The site considered here poses a mixed chemical problem. Its helices, strands and loops place greasy side chains close to charged ones, and a binder must cover the former without leaving a buried charge or backbone amide unpaired. The target is the glycerol uptake operon antiterminator regulatory protein from Staphylococcaceae, possibly just one domain of it, and the binder is a nanobody. Nothing here is measured: every structure and outcome is a computed prediction.

Target sequence: MKADKKLIAAVLNFKQLEKAIKFKENLKCVFVLFGNISNLEHIVKQLNDEDIPCYIHLEYIDGLKVDDYAFKYLKNNVKAKGIITTRSGHIKRAHKEKLEVVQRSFIVDTRMLNLTLAGLEKNQPDYLEIMPALVSDLIPEIKKHTDIPIITGGLVNYDYVFERALEHGAEAVSTSNINMWKYISNNY

Starting nanobody: QVQLVESGGGLVQPGGSLRLSCAASGFDISNSVMGWYRQAPGKQRELVARFLPGGITAYADSVKGRFTISGDNAKNTVYLQMNSLKPEDTAVYYCNAILPSEKHPDMIDEYWGQGTQVTVSS

Predicted starting complex, target first:
């Protein structure tokens, strides 16, 4: 990820991918939340040609059985910078192939918070994305347990959601909301 | 079906107090992220208070020390105690809930109440 950028564009289709590339100077990276085994190389090539680091949401790729060869394919053929996953069991497998890992955690209740904190002791991702972004007030507490960089995402529909996430120590914010891409690009 | 019903709004003089209630149905508030938001005429909806996992509470800077969010799991109800009210607190106050999606385990759903008017005026 580009160290001084605060915006991560989460893209859900080719239309959003095209629009995200127009913001390339303001992007920390792109999260690819769509695609299939037949078009994923093309998607990532468009981003790599623009020098935009990209991370593939492993669970959203159609036709990809997640075995050890999936990680080799993503590294060697697709040439992604890393993966996004909700399953901490994939972290070591991705690291073996020198893929970075963004672990996504839905912290919507106390059980999920406790599971997330416990999991960080055993399997350490390169980044932790907590969701929804509105739980960014938890970041100071989570930082007592880890030095892993924290990203927020999910339901980023208002300027104050983004601003509060940064205020509480988020490294960056991921969003698929194009109006937020414009806001963040104009002000950061 | 998820429903959020706010009550307790009204007209109050500056320096007064109100207690807002949000009765939740269709889910357990202890397994959700609950919050209070407000929207004044011509302004964006803004966070007032949030009830977070782990018993953590969060407040907007403008209300810290004056407002208190709390919950009653037995009544499945979230409260906003508002003290030392100011004219700038005049807004429609909304209850908000964030839950894991029933349709997709890797997604979240957001729910809003209808709102309750709070007016602070002499």
């Amino acid at each position: 990820m580009k160290a001084d950028k605060k915006l991560i564009a989460a893209v859900l289709n080719f239309k959003q991918l095209e629009k995200a590339i127009k913001f390339k100077e303001n992007l920390k990276c792109v999260f690819v939340l769509f695609g299939n085994i037949s078009n994923l190389e093309h998607i990532v090539k468009q981003l790599n040609d623009e020098d935009i680091p990209c991370y593939i949401h492993l669970e959203y790729i159609d036709g990809l059985k997640v075995d050890d060869y999936a990680f080799k394919y993503l590294k060697n053929n697709v040439k992604a910078k890393g993966i996004i996953t909700t399953r901490s069991g994939h972290i070591k497998r991705a690291h073996k192939e020198k893929l970075e890992v963004v672990q996504r955690s839905f912290i919507v209740d106390t059980r999920m918070l406790n599971l997330t904190l416990a999991g960080l002791e055993k399997n350490q991702p390169d980044y932790l994305e907590i969701m929804p972004a509105l739980v960014s007030d938890l970041i100071p507490e989570i930082k007592k347990h880890t030095d892993i960089p924290i990203i927020t995402g999910g339901l980023v529909n208002y300027d104050y959601v983004f601003e509060r996430a940064l205020e509480h120590g988020a490294e960056a914010v991921s969003t698929s909301n194009i109006n937020m891409w414009k806001y963040i690009s104009n002000n950061y | 079906q998820v429903q959020l019903v706010e009550s307790g709004g009204g007209l109050v003089q500056p320096g007064g107090s109100l207690r807002l209630s949000c009765a939740a149905s269709g889910f357990d508030i202890s397994n959700s992220v609950m919050g209070w938001y407000r929207q004044a005429p011509g302004k964006q909806r803004e966070l007032v208070a949030r009830f977070l996992p782990g018993g953590i509470t969060a407040y907007a800077d403008s209300v810290k020390g004056r407002f208190t969010i709390s919950g009653d799991n037995a009544k499945n109800t979230v409260y906003l105690q508002m003290n030392s009210l100011k004219p700038e607190d005049t807004a429609v106050y909304y209850c908000n809930a964030i839950l894991p999606s029933e349709k997709h385990p890797d997604m979240i759903d957001e729910y809003w109440g209808q709102g309750t008017q709070v007016t602070v005026s002499s």

Numbering is sequential along each chain, with no antibody scheme applied. Replacements are always in the binder, and each trial is compared with the parent sequence, the best design so far.

Trial 1 makes L52->K and P53->S in CDR2 and P100->F in CDR3. The starting design has no reliable pose, so the old residues have no assignable contacts. The predicted effect on binding is negative. The variant also lacks a reliable pose, leaving no structural explanation.

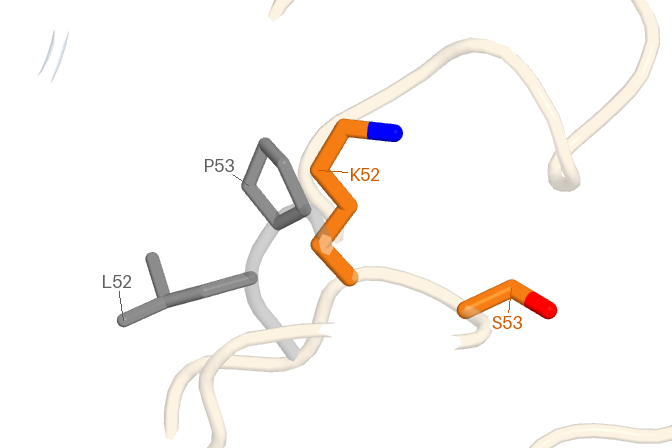
P53->S and L52->K, with the old binder laid onto the new pose, old side chains gray and new ones orange; target residues, blue in close-ups, are too distant to be drawn. The close-ups each come from a single predicted structure, whose polar contacts are dashed; the text goes by what most predictions agree on, which may be fewer bonds.

Trial 2 combines N31->D in CDR1 with L52->R and Y59->F in CDR2, again without known contacts. This is likely a setback, and the pose stays uncertain. Both sets so far put a positive charge at position 52, but neither isolates it.

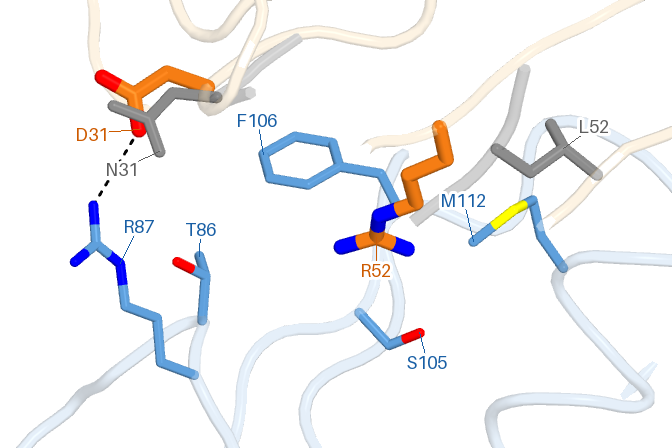
L52->R and N31->D, with the old binder laid onto the new pose, near target T86, R87, F106 and M112.

Trial 3 makes M107->V in CDR3, where the methionine has no established partner. The variant ranks about equally with its parent for predicted binding and is not kept. The valine only grazes target F106.

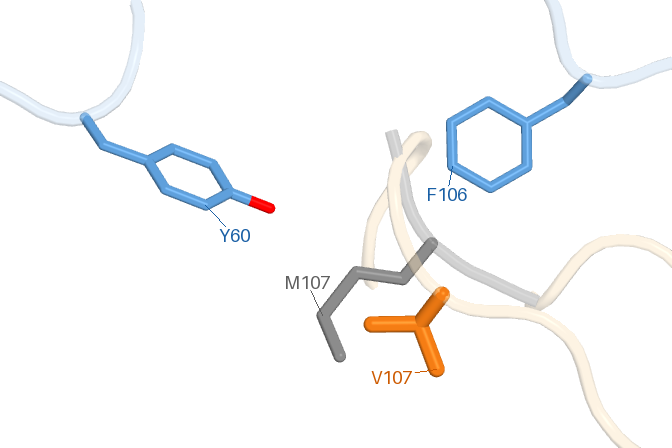
M107->V with target Y60 and F106.

Trial 4 changes the same methionine by M107->R. Predicted binding is higher, and this becomes the parent sequence. The arginine holds no consistent contact with the target, so contacts do not explain the gain, although the design now has a pose we can read.

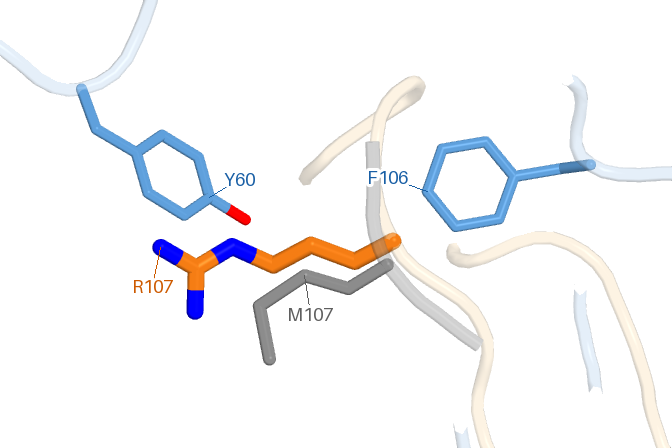
M107->R with target Y60 and F106.

Trial 5 makes Y59->R, D106->G and I108->Y. In the parent, Y59 has a backbone hydrogen bond to target R164, D106 brushes target T86 and F106, and I108 rests on target F106, P132 and L155. The modelled effect is negative, and the pose becomes unreliable. Tyrosine may be too large for the isoleucine's hydrophobic seat, though either other replacement could be responsible.

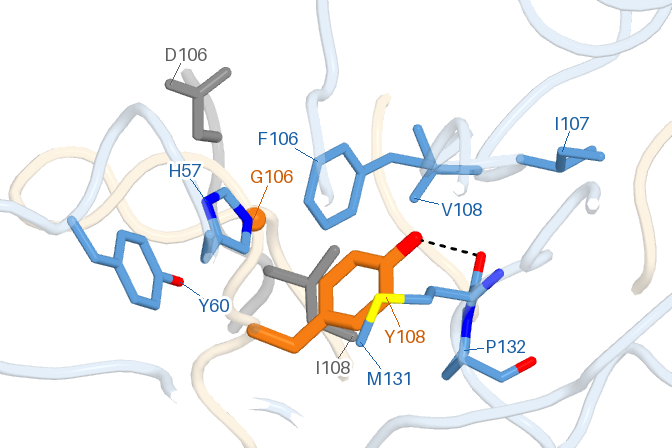
I108->Y and D106->G with target Y60, F106, V108, M131 and P132.

Trial 6 makes N31->L, Y59->V and D106->F. N31 lies at the fringe of target V108 and D109, and the other two sit as just described. This is likely a wash, and the parent stays. L31 remains peripheral, while the new phenylalanine lies against target E59 and Y60. V59 keeps the bond to target R164, as backbone bonds need no particular side chain.

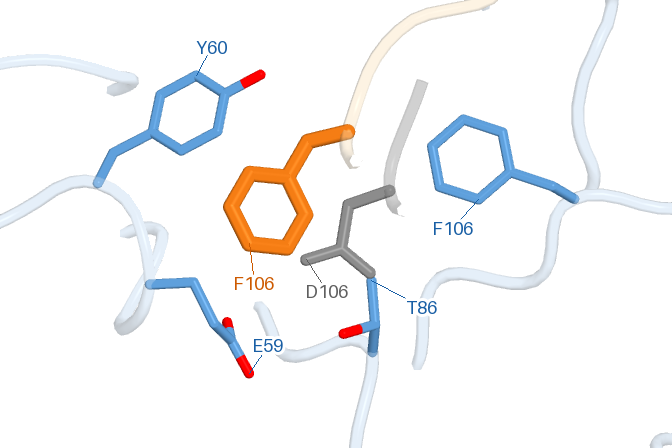
D106->F with target E59, Y60, T86 and F106.

Trial 7 makes V33->Y in CDR1 and P100->W and E110->F in CDR3. V33 and P100 both touch target V108, and E110 lies on target L155. The variant ranks far lower for predicted binding, with no dependable pose. Three added aromatic rings may simply overfill the interface.

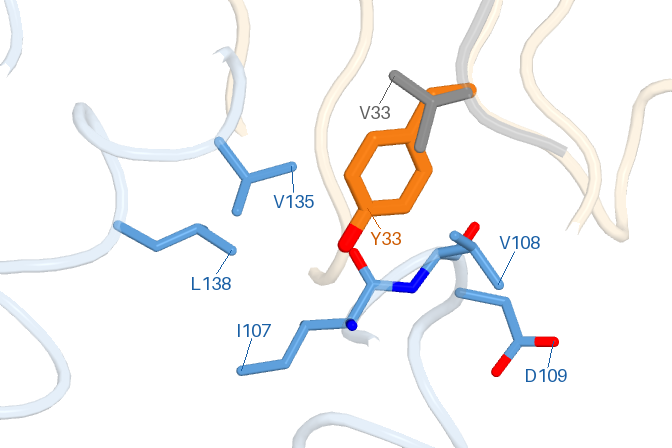
V33->Y, with the variant laid onto the earlier pose, beside target I107, V108, D109, V135 and L138.

Trial 8 makes only P100->L, at the proline touching target V108. Computed binding is higher, and the replacement is carried forward. Leucine keeps that contact and also reaches target F106. A flexible aliphatic side chain probably covers this nonpolar patch better than proline, and perhaps fits more easily than the rings tried in combination earlier.

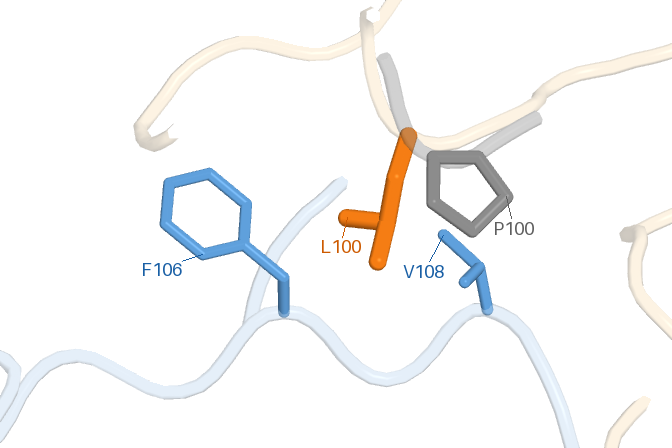
P100->L with target F106 and V108.

Trial 9 pairs V33->R with I108->V. V33 contacts target V108 and shares a backbone-to-backbone hydrogen bond with it, while I108 still rests on target F106, P132 and L155. The predicted effect is strongly negative, and no reliable pose survives. A long charged side chain in nonpolar surroundings and a shortened hydrophobic anchor are both plausible causes.

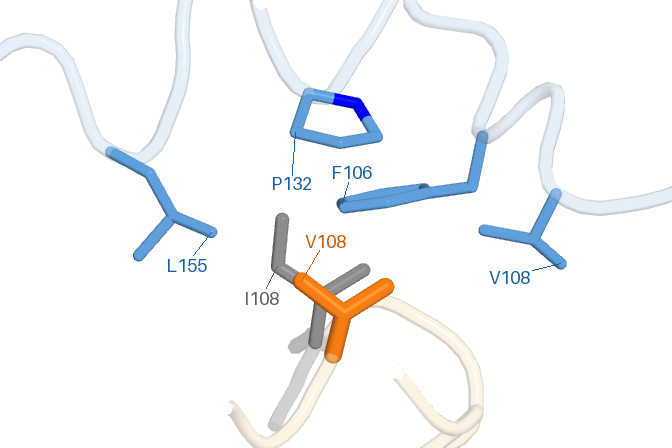
I108->V with target F106, V108, P132 and L155.

Trial 10 makes A58->Y in CDR2 and the reversion R107->M. A58 sits against target D137, and R107 skims target Y60 and F106. This is likely a setback. Y58 contacts target D137 and R164, hydrogen bonding to the latter, M107 stays marginal, and D106 meets target T86. However, Y59 loses its bond to target R164 and L52 leaves target L138. The ring may displace CDR2, but trial 4 suggests that the reversion has its own cost.

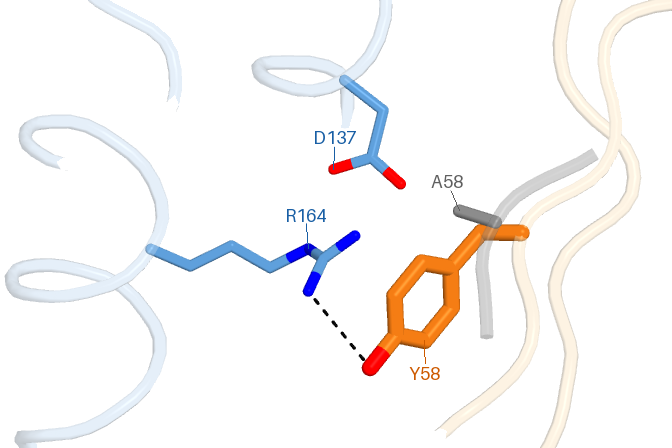
A58->Y with target D137 and R164.

Trial 11 makes P53->S and D106->Y. P53 nestles among target I107, V108, D109, L113 and L138, while D106 touches target F106 and has a backbone hydrogen bond to target Y60. The variant ranks higher for predicted binding and becomes the parent. S53 gains a backbone hydrogen bond to target T110, and Y106 keeps the bond to target Y60 while lying against it and E59. Binder R50 gains a salt bridge with target D137 and V33 reaches target P132, although L52 loses contacts. Freeing a backbone amide from proline and removing an acid near target E59 could both help.

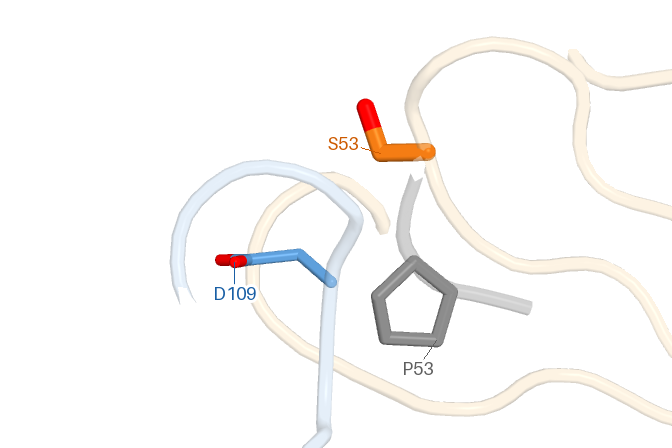
P53->S, with the old binder laid onto the new pose, near target D109.

Trial 12 makes L52->F, Y106->R and R107->S. L52 touches target V108, Y106 covers target E59 and Y60, and R107 now hydrogen bonds to target Y60. Expected binding is much lower. F52 spreads over target I107, V108, D109, V135 and L138, but R106 touches only target F106 and S107 finds no lasting partner. Losing the hold on target Y60 may outweigh the broader CDR2 contact.

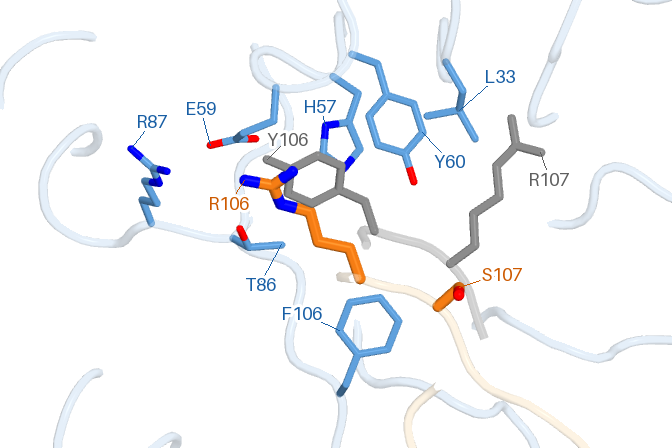
Y106->R and R107->S with target H57, E59, Y60, T86 and F106.

Trial 13 makes S32->A in CDR1 and I56->P and A58->S in CDR2. S32 grazes target V108, I56 rests on target T110, and A58 lightly touches target D137. The modelled effect is positive, and all three are kept. A32 forms a backbone-to-backbone hydrogen bond with target V108, P56 meets target L138, and S58 skirts target D137 and R164. Binder L100 also reaches target M112. The loops may be seated better, though no one replacement can take the credit.

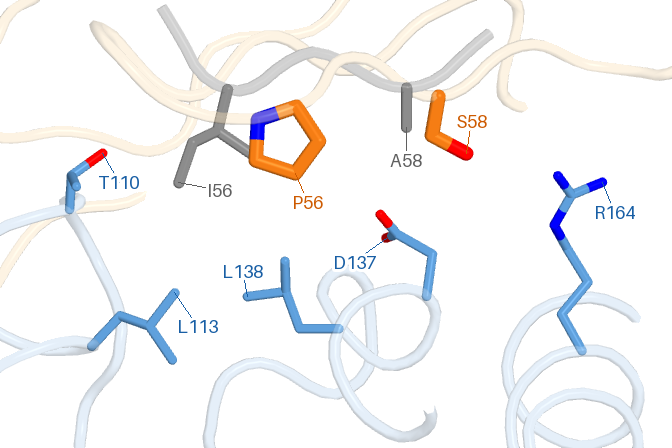
I56->P and A58->S with target T110, L113, D137, L138 and R164.

Trial 14 makes I98->L and Y106->D in CDR3. I98 contacts target P132 and L155, and Y106 covers target H57, E59 and Y60. This is likely a setback. L98 keeps both partners, and D106 retains the backbone bond to target Y60 but brings its negative charge close to target E59. Repulsion is a reasonable suspect, though framework Q44 and R45 also lose contact with target Y158.

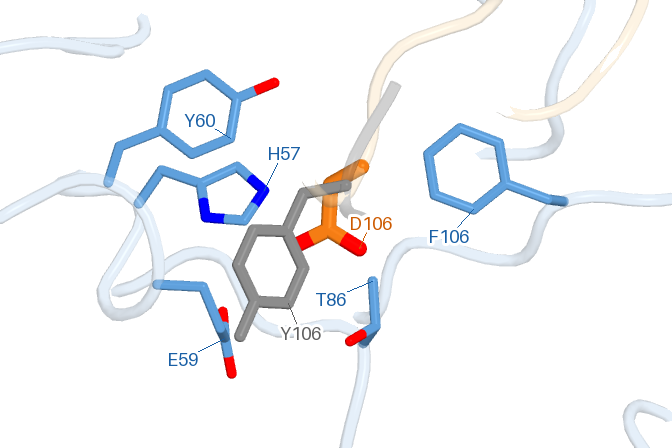
Y106->D with target H57, E59, Y60, T86 and F106.

Trial 15 makes V33->I, R50->T and S58->D. V33 fits against target V108, P132 and V135. R50 bonds to the backbone of target L134 and pairs with target D137, which S58 also borders. The variant ranks far lower for predicted binding and has no trustworthy pose. Removing the salt bridge while adding an acid beside target D137 is probably costly, and isoleucine may add crowding.

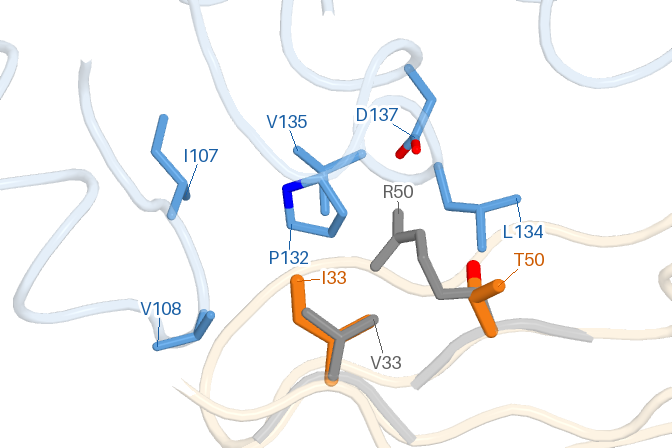
V33->I and R50->T, with the variant laid onto the earlier pose, beside target V108, P132, L134, V135 and D137.

Trial 16 makes V33->F, R50->K and R107->K. V33 and R50 sit as before, and R107 hydrogen bonds to target Y60. Computed binding is much lower. K50 preserves both polar interactions but approaches the like charge of target R164, and K107 loses the bond to target Y60. F33 adds contact with target L134, while L100 comes away from target V108. The ring may wedge the surfaces apart, and lysine may be an imperfect substitute for arginine.

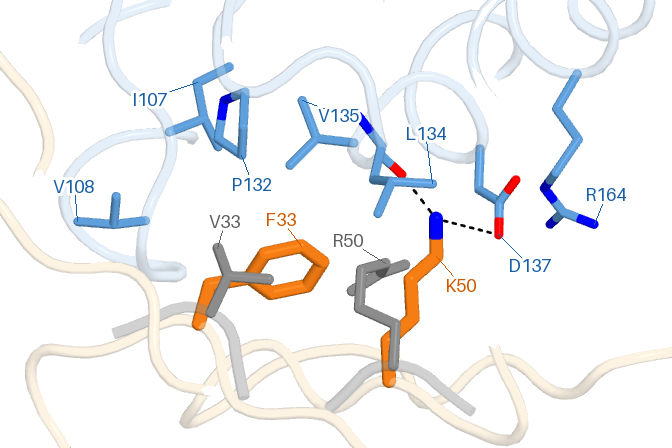
V33->F and R50->K with target V108, P132, L134, V135, D137 and R164.

Trial 17 makes V33->A, I98->L and E110->D. V33 contacts target V108, P132 and V135, I98 contacts target P132 and L155, and E110 lies on target L155. The predicted effect is positive, and all three are kept. A33 touches target V108 and pairs with its backbone, L98 sits on target P132 and L134, and D110 stays on target L155. In the framework, Y37 gains target L134, Q44 and R45 shift from target Y158 to Y160, and L47 loses a backbone bond to Y160. A smaller residue 33 may allow a closer fit, consistent with every larger one appearing in a much poorer variant, but that position is never changed alone.

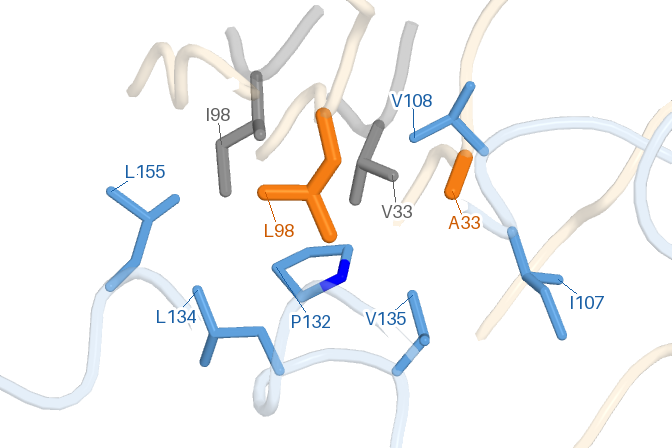
I98->L and V33->A with target V108, P132, L134, V135 and L155.

This variant is the best overall, with a confidently modelled interface and far better predicted binding than the start. It carries S32->A, V33->A, P53->S, I56->P, A58->S, I98->L, P100->L, D106->Y, M107->R and E110->D.

Final nanobody: QVQLVESGGGLVQPGGSLRLSCAASGFDISNAAMGWYRQAPGKQRELVARFLSGGPTSYADSVKGRFTISGDNAKNTVYLQMNSLKPEDTAVYYCNALLLSEKHPYRIDDYWGQGTQVTVSS

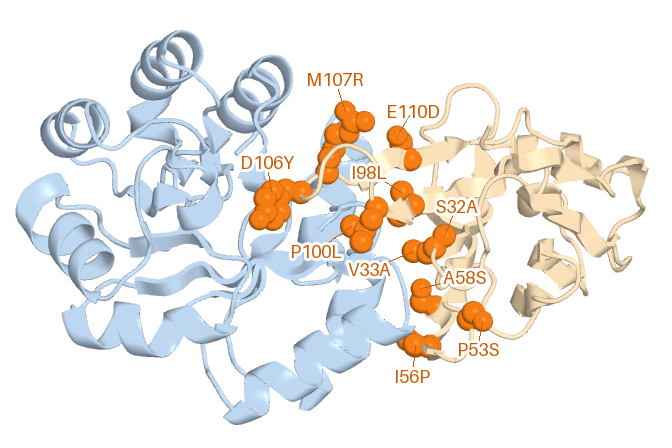
The final complex, with the target pale blue, the binder pale orange and side chains that differ from the start as orange spheres.

What does this target want from a binder? The predictions favor aliphatic side chains at binder positions 98, 100 and 108, covering target F106, V108, M112, M131, P132 and L134. They favor a small residue at 33, whose backbone pairs with target V108, and a CDR2 that hydrogen bonds to target T110 through the backbone at 53 and 55, with leucine at 52 against target L138. Target D137 is best met by arginine at 50 and a small neutral residue at 58, and target E59 and Y60 by tyrosine at 106. Arginine is preferred at 107 despite its inconsistent contacts, and framework positions 37, 44 and 45 extend the interface to target L134 and Y160.

The predictions disfavor bulk at 33, aromatic rings at 100 or 108, acids facing target E59 or D137, and loss of either arginine. Only leucine at 100 and arginine at 107 are supported by single replacements, so the other preferences remain inferences from the modelled contacts and from changes made together.